Student: A lone tyrosine sits in a loop beside an otherwise helical site on the Phnomibacter hydrogenase maturation protease. What suits this surface?

The target is: MKTTPHILVIGIGNSLRGDDAVGHWLADKIAADAHPFVTVQTMHQLHIEVLEQLQQYTHVMVIDAAIQNEPALLSAIAPQDTPAHAESHQADVVTLMQLHRNLYQQPIDWFTLRIAAQQFEMGTAISPACMQHAQTAYALWQQWLQQILNDSTL

The starting 63-residue minibinder is: SDDLPNTPEGRRMRIIRYRKLRRLKRRLLALQAEGGHSGELSRDIANAIAEARRFRAEILRQL

Predicted complex (target, then binder):
Amino acid sequence: MKTTPHILVIGIGNSLRGDDAVGHWLADKIAADAHPFVTVQTMHQLHIEVLEQLQQYTHVMVIDAAIQNEPALLSAIAPQDTPAHAESHQADVVTLMQLHRNLYQQPIDWFTLRIAAQQFEMGTAISPACMQHAQTAYALWQQWLQQILNDSTL
Amino acid sequence: SDDLPNTPEGRRMRIIRYRKLRRLKRRLLALQAEGGHSGELSRDIANAIAEARRFRAEILRQL
């Protein structure tokens, strides 16, 4: 019998800094969907204390703005992966995954969802271009979630 | 690492965060003591221990 998924979504960003708010925006949109197996949190940056709250989850998805060519990119994180980019909060995701795997005897699948961002000026709204990228990311999220649910007993 | 409000609920959340960081630091120290880790993992463990110490000290100043 397959296990029921329990998914933690973490939106990373700063709502006061233009496109850096986009991870929070998408996390809030996902929270509004109210899926019973999905828990959503937002924070400015990943902290190691996150590791102590993971015991009930099977999947972790970290959503963040990134400087990248792809409008949106959803990736699975494997044990051998290295940080992708120094300017991305995703470098901390690989470190946290490695620490979690070595600290706990609980398998969790880790994912990132990166959203292309361009404008980080204080006090500005998310740019129209970044909002288009966020919509692409939302579609990737929906496809990913459907796949997870199809692979479960639900 | 956001500053919590100076209210009874803010104080309770600081204590919860402090306890989480203390437990995590203990686990990291035990993992470090096991040894046999790659150079990159050893560095990540050491950095995480330092970070846990720094955050706990900051929380104590707010209590």

Tutor: All structures and binding effects here are predicted, not measured. Each mutant is compared with the template, the best design so far, and only an improvement replaces it.

Student: Binder R56, in helix 2, has no lasting target contact. Does R56→M help or harm?

Tutor: It helps predicted binding, so M56 enters the template. Methionine makes no lasting contact either, and binder R27 loses its salt bridge to target E52. The contacts don't explain the gain.

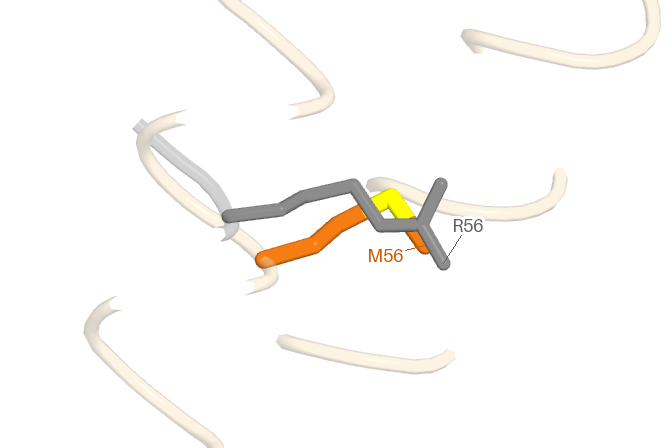
Binder R56→M, old side chain gray and new orange, with no target residue (blue in close-ups) near enough to draw. Dashes in these pictures mark polar contacts in a single prediction; some don't hold up in repeat predictions, and the text doesn't count them.

Student: Binder L31, in helix 1, rests against target N102 and L103. Is L31→N likely to hurt?

Tutor: Yes, it is predicted to hurt. Asparagine hydrogen-bonds to N102 and still meets L103, while binder R27 and L41 gain contacts there. Apparently none of this replaces leucine's nonpolar surface.

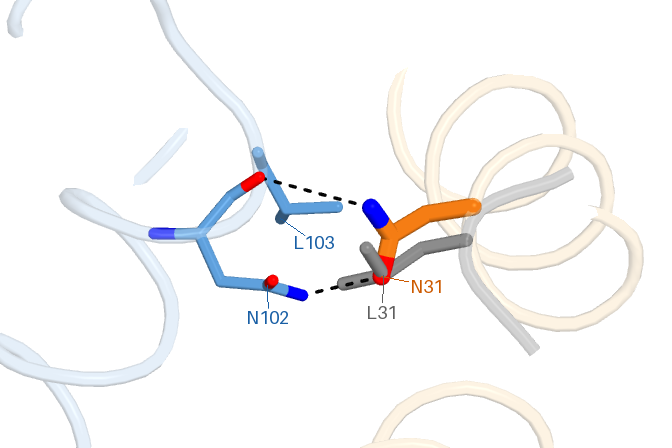
Binder L31→N beside target N102 and L103.

Student: Binder A48, in helix 2, grazes target I48 and L99. How does predicted affinity change with A48→N?

Tutor: It falls sharply, and no reliable bound arrangement emerges. A larger, polar group probably fits poorly beside those hydrophobic residues.

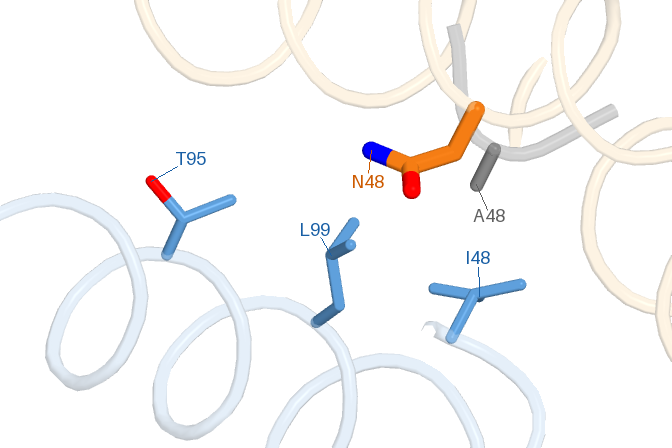
Binder A48→N with target I48, T95 and L99.

Student: Binder E51, in helix 2, lies against target I48 and hydrogen-bonds to its backbone. Does E51→K do anything?

Tutor: Not really, it is predicted to be neutral. Lysine keeps the packing without the hydrogen bond. Binder L21 gains contact with target I48 and binder R27 regains its salt bridge, while binder F55 loses target H47. These changes may cancel.

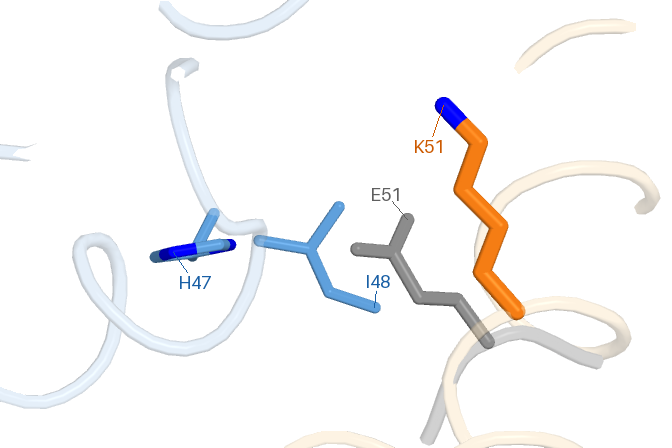
Binder E51→K near target H47 and I48.

Student: Binder R27, in helix 1, leans on that loop tyrosine, target Y104. True or false: the R27→L mutant binds less tightly than the template.

Tutor: True, far less tightly in the prediction. The binder cannot be placed with confidence. Perhaps this position needs a polar side chain.

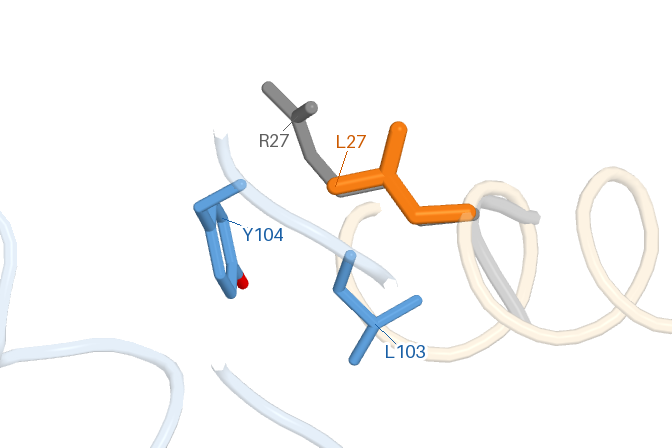
Binder R27→L, overlaid on the template's pose, with target L103 and Y104.

Student: Does R27→Y, at that same contact with target Y104, help or harm?

Tutor: It greatly harms predicted binding. Again there is no dependable pose to inspect, though a rigid aromatic ring may be hard to accommodate.

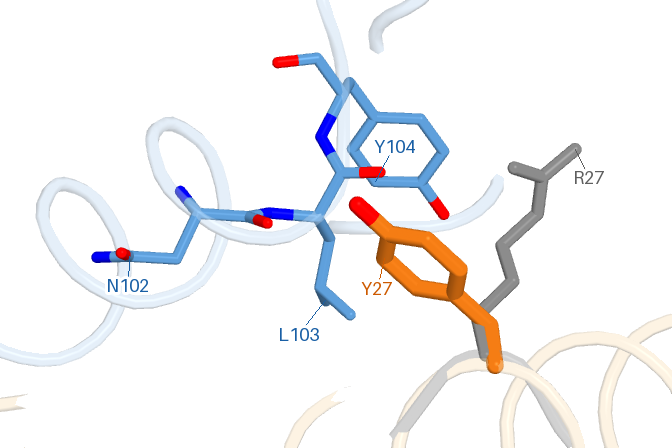
Binder R27→Y, overlaid on the template's pose, with target N102, L103 and Y104.

Student: Is L31→M likely to hurt, where the binder's leucine meets target N102 and L103?

Tutor: Yes, weaker binding is expected. Methionine reaches both residues, but binder E40 loses contact with target P83. Hydrophobicity alone seems insufficient, and a more flexible chain may cost more to hold still.

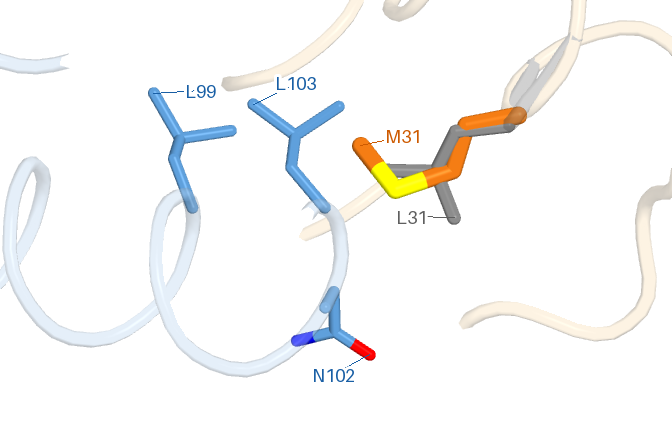
Binder L31→M with target L99, N102 and L103.

Student: Binder L41, in helix 2, brushes target L99 and N102. Describe the change in predicted affinity with L41→N.

Tutor: It drops steeply. Asparagine only skims target Q98, and binder E40 loses target P83. Leucine may shield the hydrophobic patch more than its light contacts suggest.

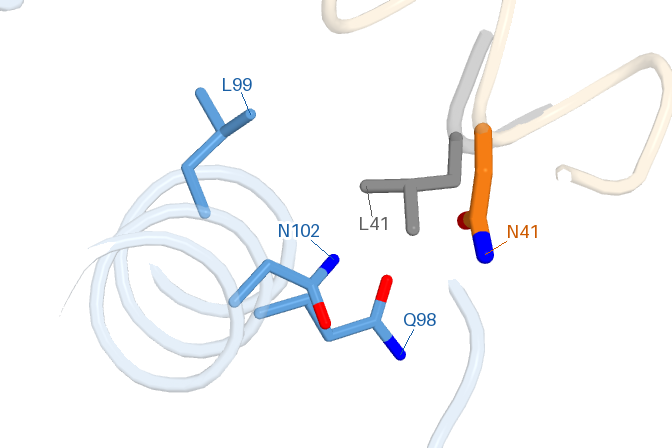
Binder L41→N near target Q98, L99 and N102.

Student: Does L31→F, replacing the binder's leucine against target N102 and L103, affect binding at all?

Tutor: Yes, it greatly weakens modelled binding. Both contacts persist and binder R27 regains its salt bridge, while binder E40 loses target P83. The ring is plausibly too bulky to sit well.

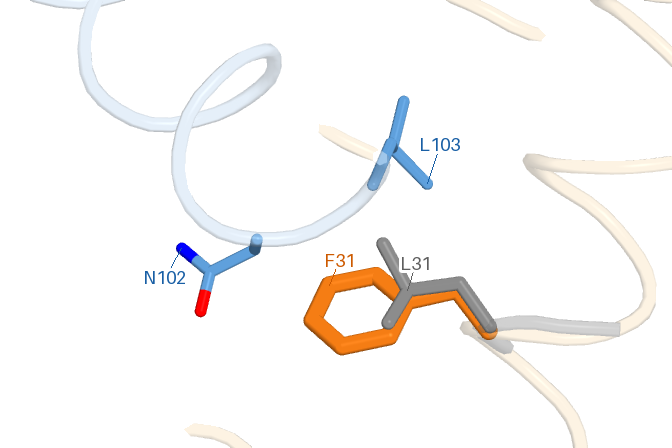
Binder L31→F beside target N102 and L103.

Student: True or false: L31→I, facing the same target pair, loosens binding relative to the template.

Tutor: True, computed binding is weaker. Isoleucine also touches both, but it branches closer to the backbone, which may suit the helix and the local fit less well.

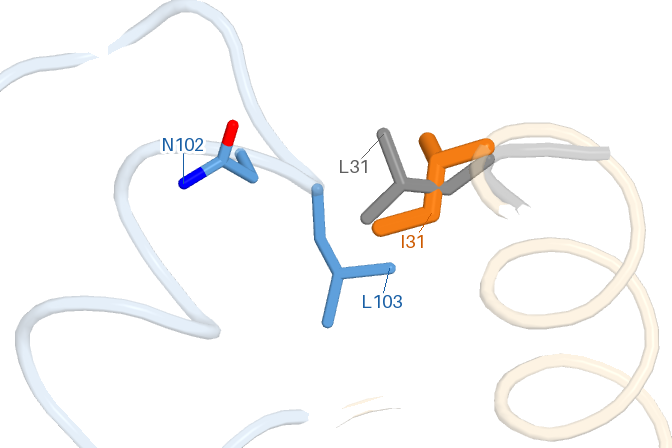
Binder L31→I beside target N102 and L103.

Student: Binder L24, in helix 1, nestles against target I48 and L51. Does L24→M help or harm?

Tutor: It harms predicted binding. Methionine keeps those partners and adds target E52, while binder E40 loses target P83. Leucine's compact shape probably matches this hydrophobic spot better.

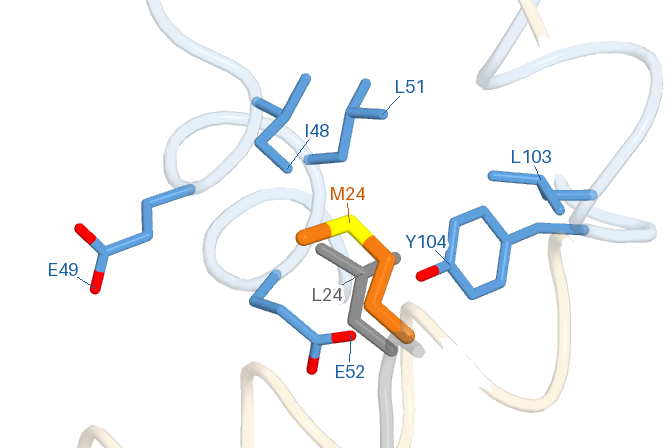
Binder L24→M among target I48, E49, L51, E52, L103 and Y104.

Student: Is R27→N likely to hurt, given that the binder's arginine rests on target Y104?

Tutor: No, predicted binding stays about the same, and the template keeps arginine. Asparagine lightly touches target L103 and Y104. Alongside leucine and tyrosine, this suggests that being polar and nonaromatic matters more than charge.

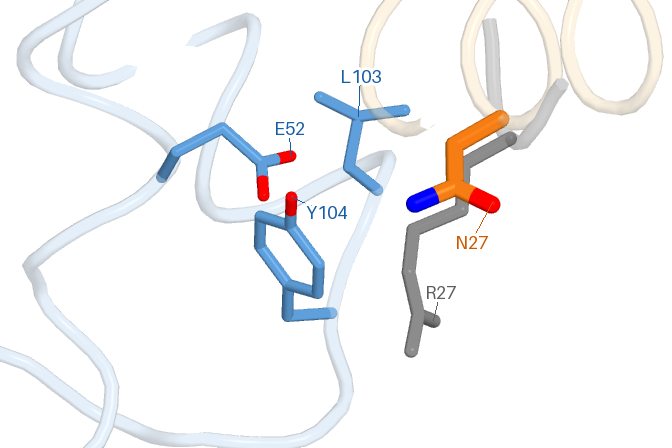
Binder R27→N with target E52, L103 and Y104.

Student: Binder R17, in helix 1, forms a salt bridge with target E49. What happens to predicted affinity with R17→K?

Tutor: It falls. Lysine keeps the bridge, so the difference may lie in arginine's broader head, which can engage a carboxylate more fully.

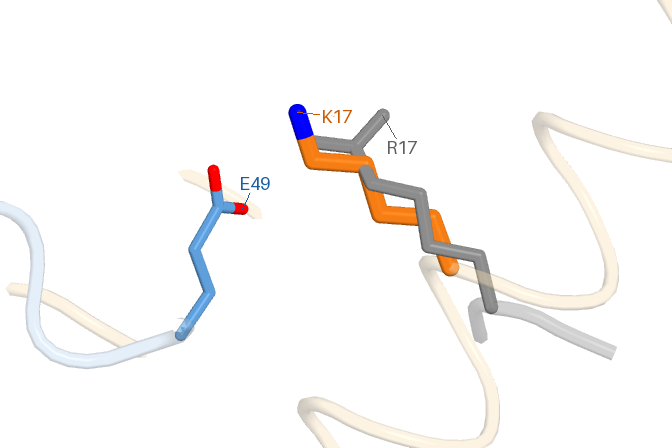
Binder R17→K opposite target E49.

Student: Binder E51 touches target I48 and bonds to its backbone. Does E51→V do anything?

Tutor: Not really, modelled binding is about level. Valine still meets I48 without the hydrogen bond, and binder F55 loses target H47. As with lysine, that bond looks dispensable.

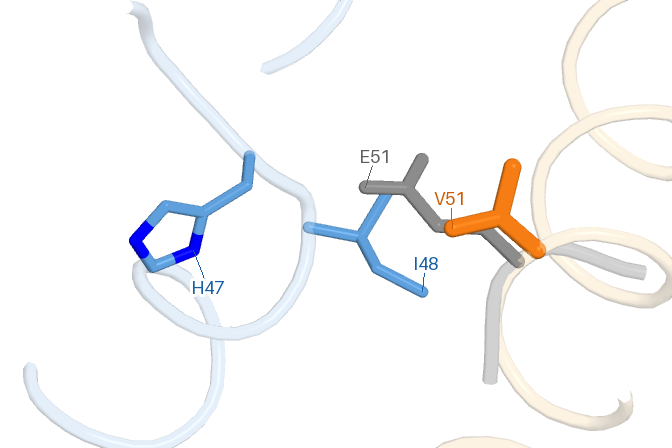
Binder E51→V near target H47 and I48.

Student: True or false: with L31→D replacing the leucine against target N102 and L103, the binder holds less tightly.

Tutor: True, and the predicted loss is large. Like asparagine, aspartate hydrogen-bonds to N102 and touches L103. Partly burying a charge probably adds a further penalty.

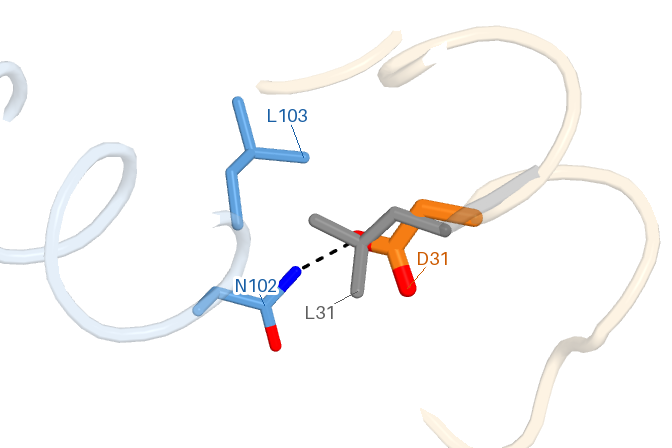
Binder L31→D beside target N102 and L103.

Student: Binder D44, in helix 2, sits against target T95. Does D44→S help or harm?

Tutor: It helps in the prediction, so S44 joins M56 in the template. Serine just grazes target T95 and L99. A small, neutral group may be easier to accommodate near that leucine than a carboxylate.

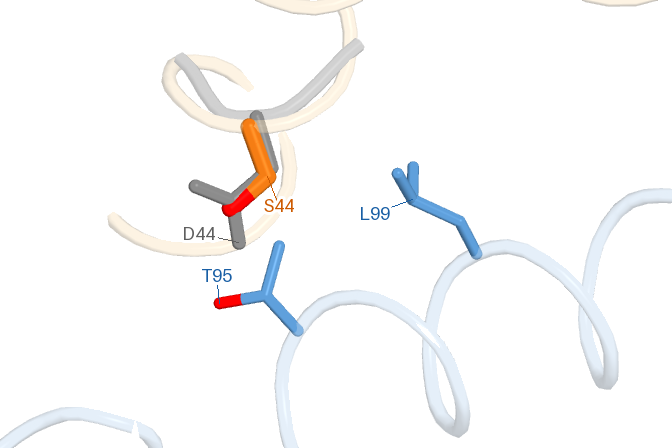
Binder D44→S with target T95 and L99.

Student: Binder F55, in helix 2, presses on target H47, I48 and E49. Is F55→L likely to hurt?

Tutor: No, it is predicted to help, and the template takes L55. Leucine makes only glancing contact with target I48 and E49. Less bulk may let the helix settle better, though the contacts alone don't establish that.

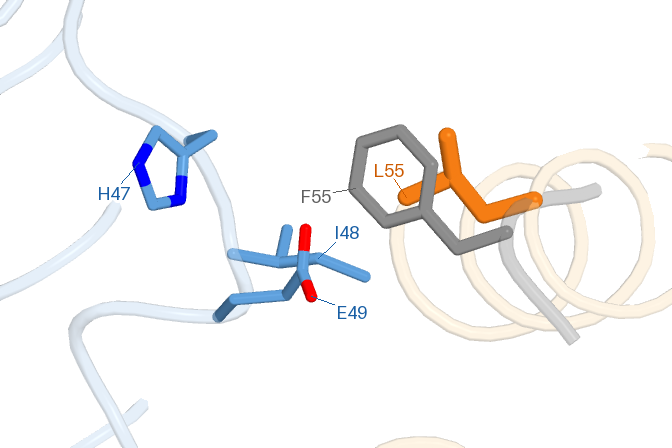
Binder F55→L near target H47, I48 and E49.

Student: Which design is best overall?

Tutor: The one carrying the substitutions R56→M, D44→S and F55→L. It is predicted to bind far better than the start, with a confidently modelled interface.

Its sequence is: SDDLPNTPEGRRMRIIRYRKLRRLKRRLLALQAEGGHSGELSRSIANAIAEARRLMAEILRQL

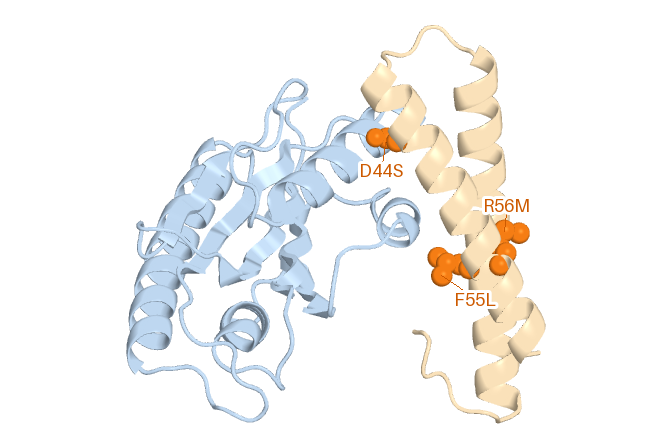
The final complex, target pale blue and binder pale orange, with side chains that differ from the start as orange spheres.

Student: What does this target want from a binder?

Tutor: The predictions favor leucines on helix 1, with binder L24 against target I48 and L51, and binder L31 against target N102 and L103. Polar residues accompany them: arginine at binder position 17 for target E49, and arginine or asparagine at 27 beside target Y104. Binder L21, R23 and L28 also meet target E49, E52 and L103 respectively, but no mutant tests them.

On the binder's helix 2, the predictions favor leucine at 41 and 55, small serine at 44, alanine at 48 and, for unclear reasons, methionine at 56. Position 51 touches target I48 and accepts glutamate, lysine or valine. They disfavor asparagine at binder positions 41 and 48, leucine or tyrosine at 27, and every replacement tried at 31, especially aspartate and phenylalanine. Even conservative substitutions at 17, 24 and 31 cost predicted affinity, so keeping a contact is no guarantee of keeping its fit.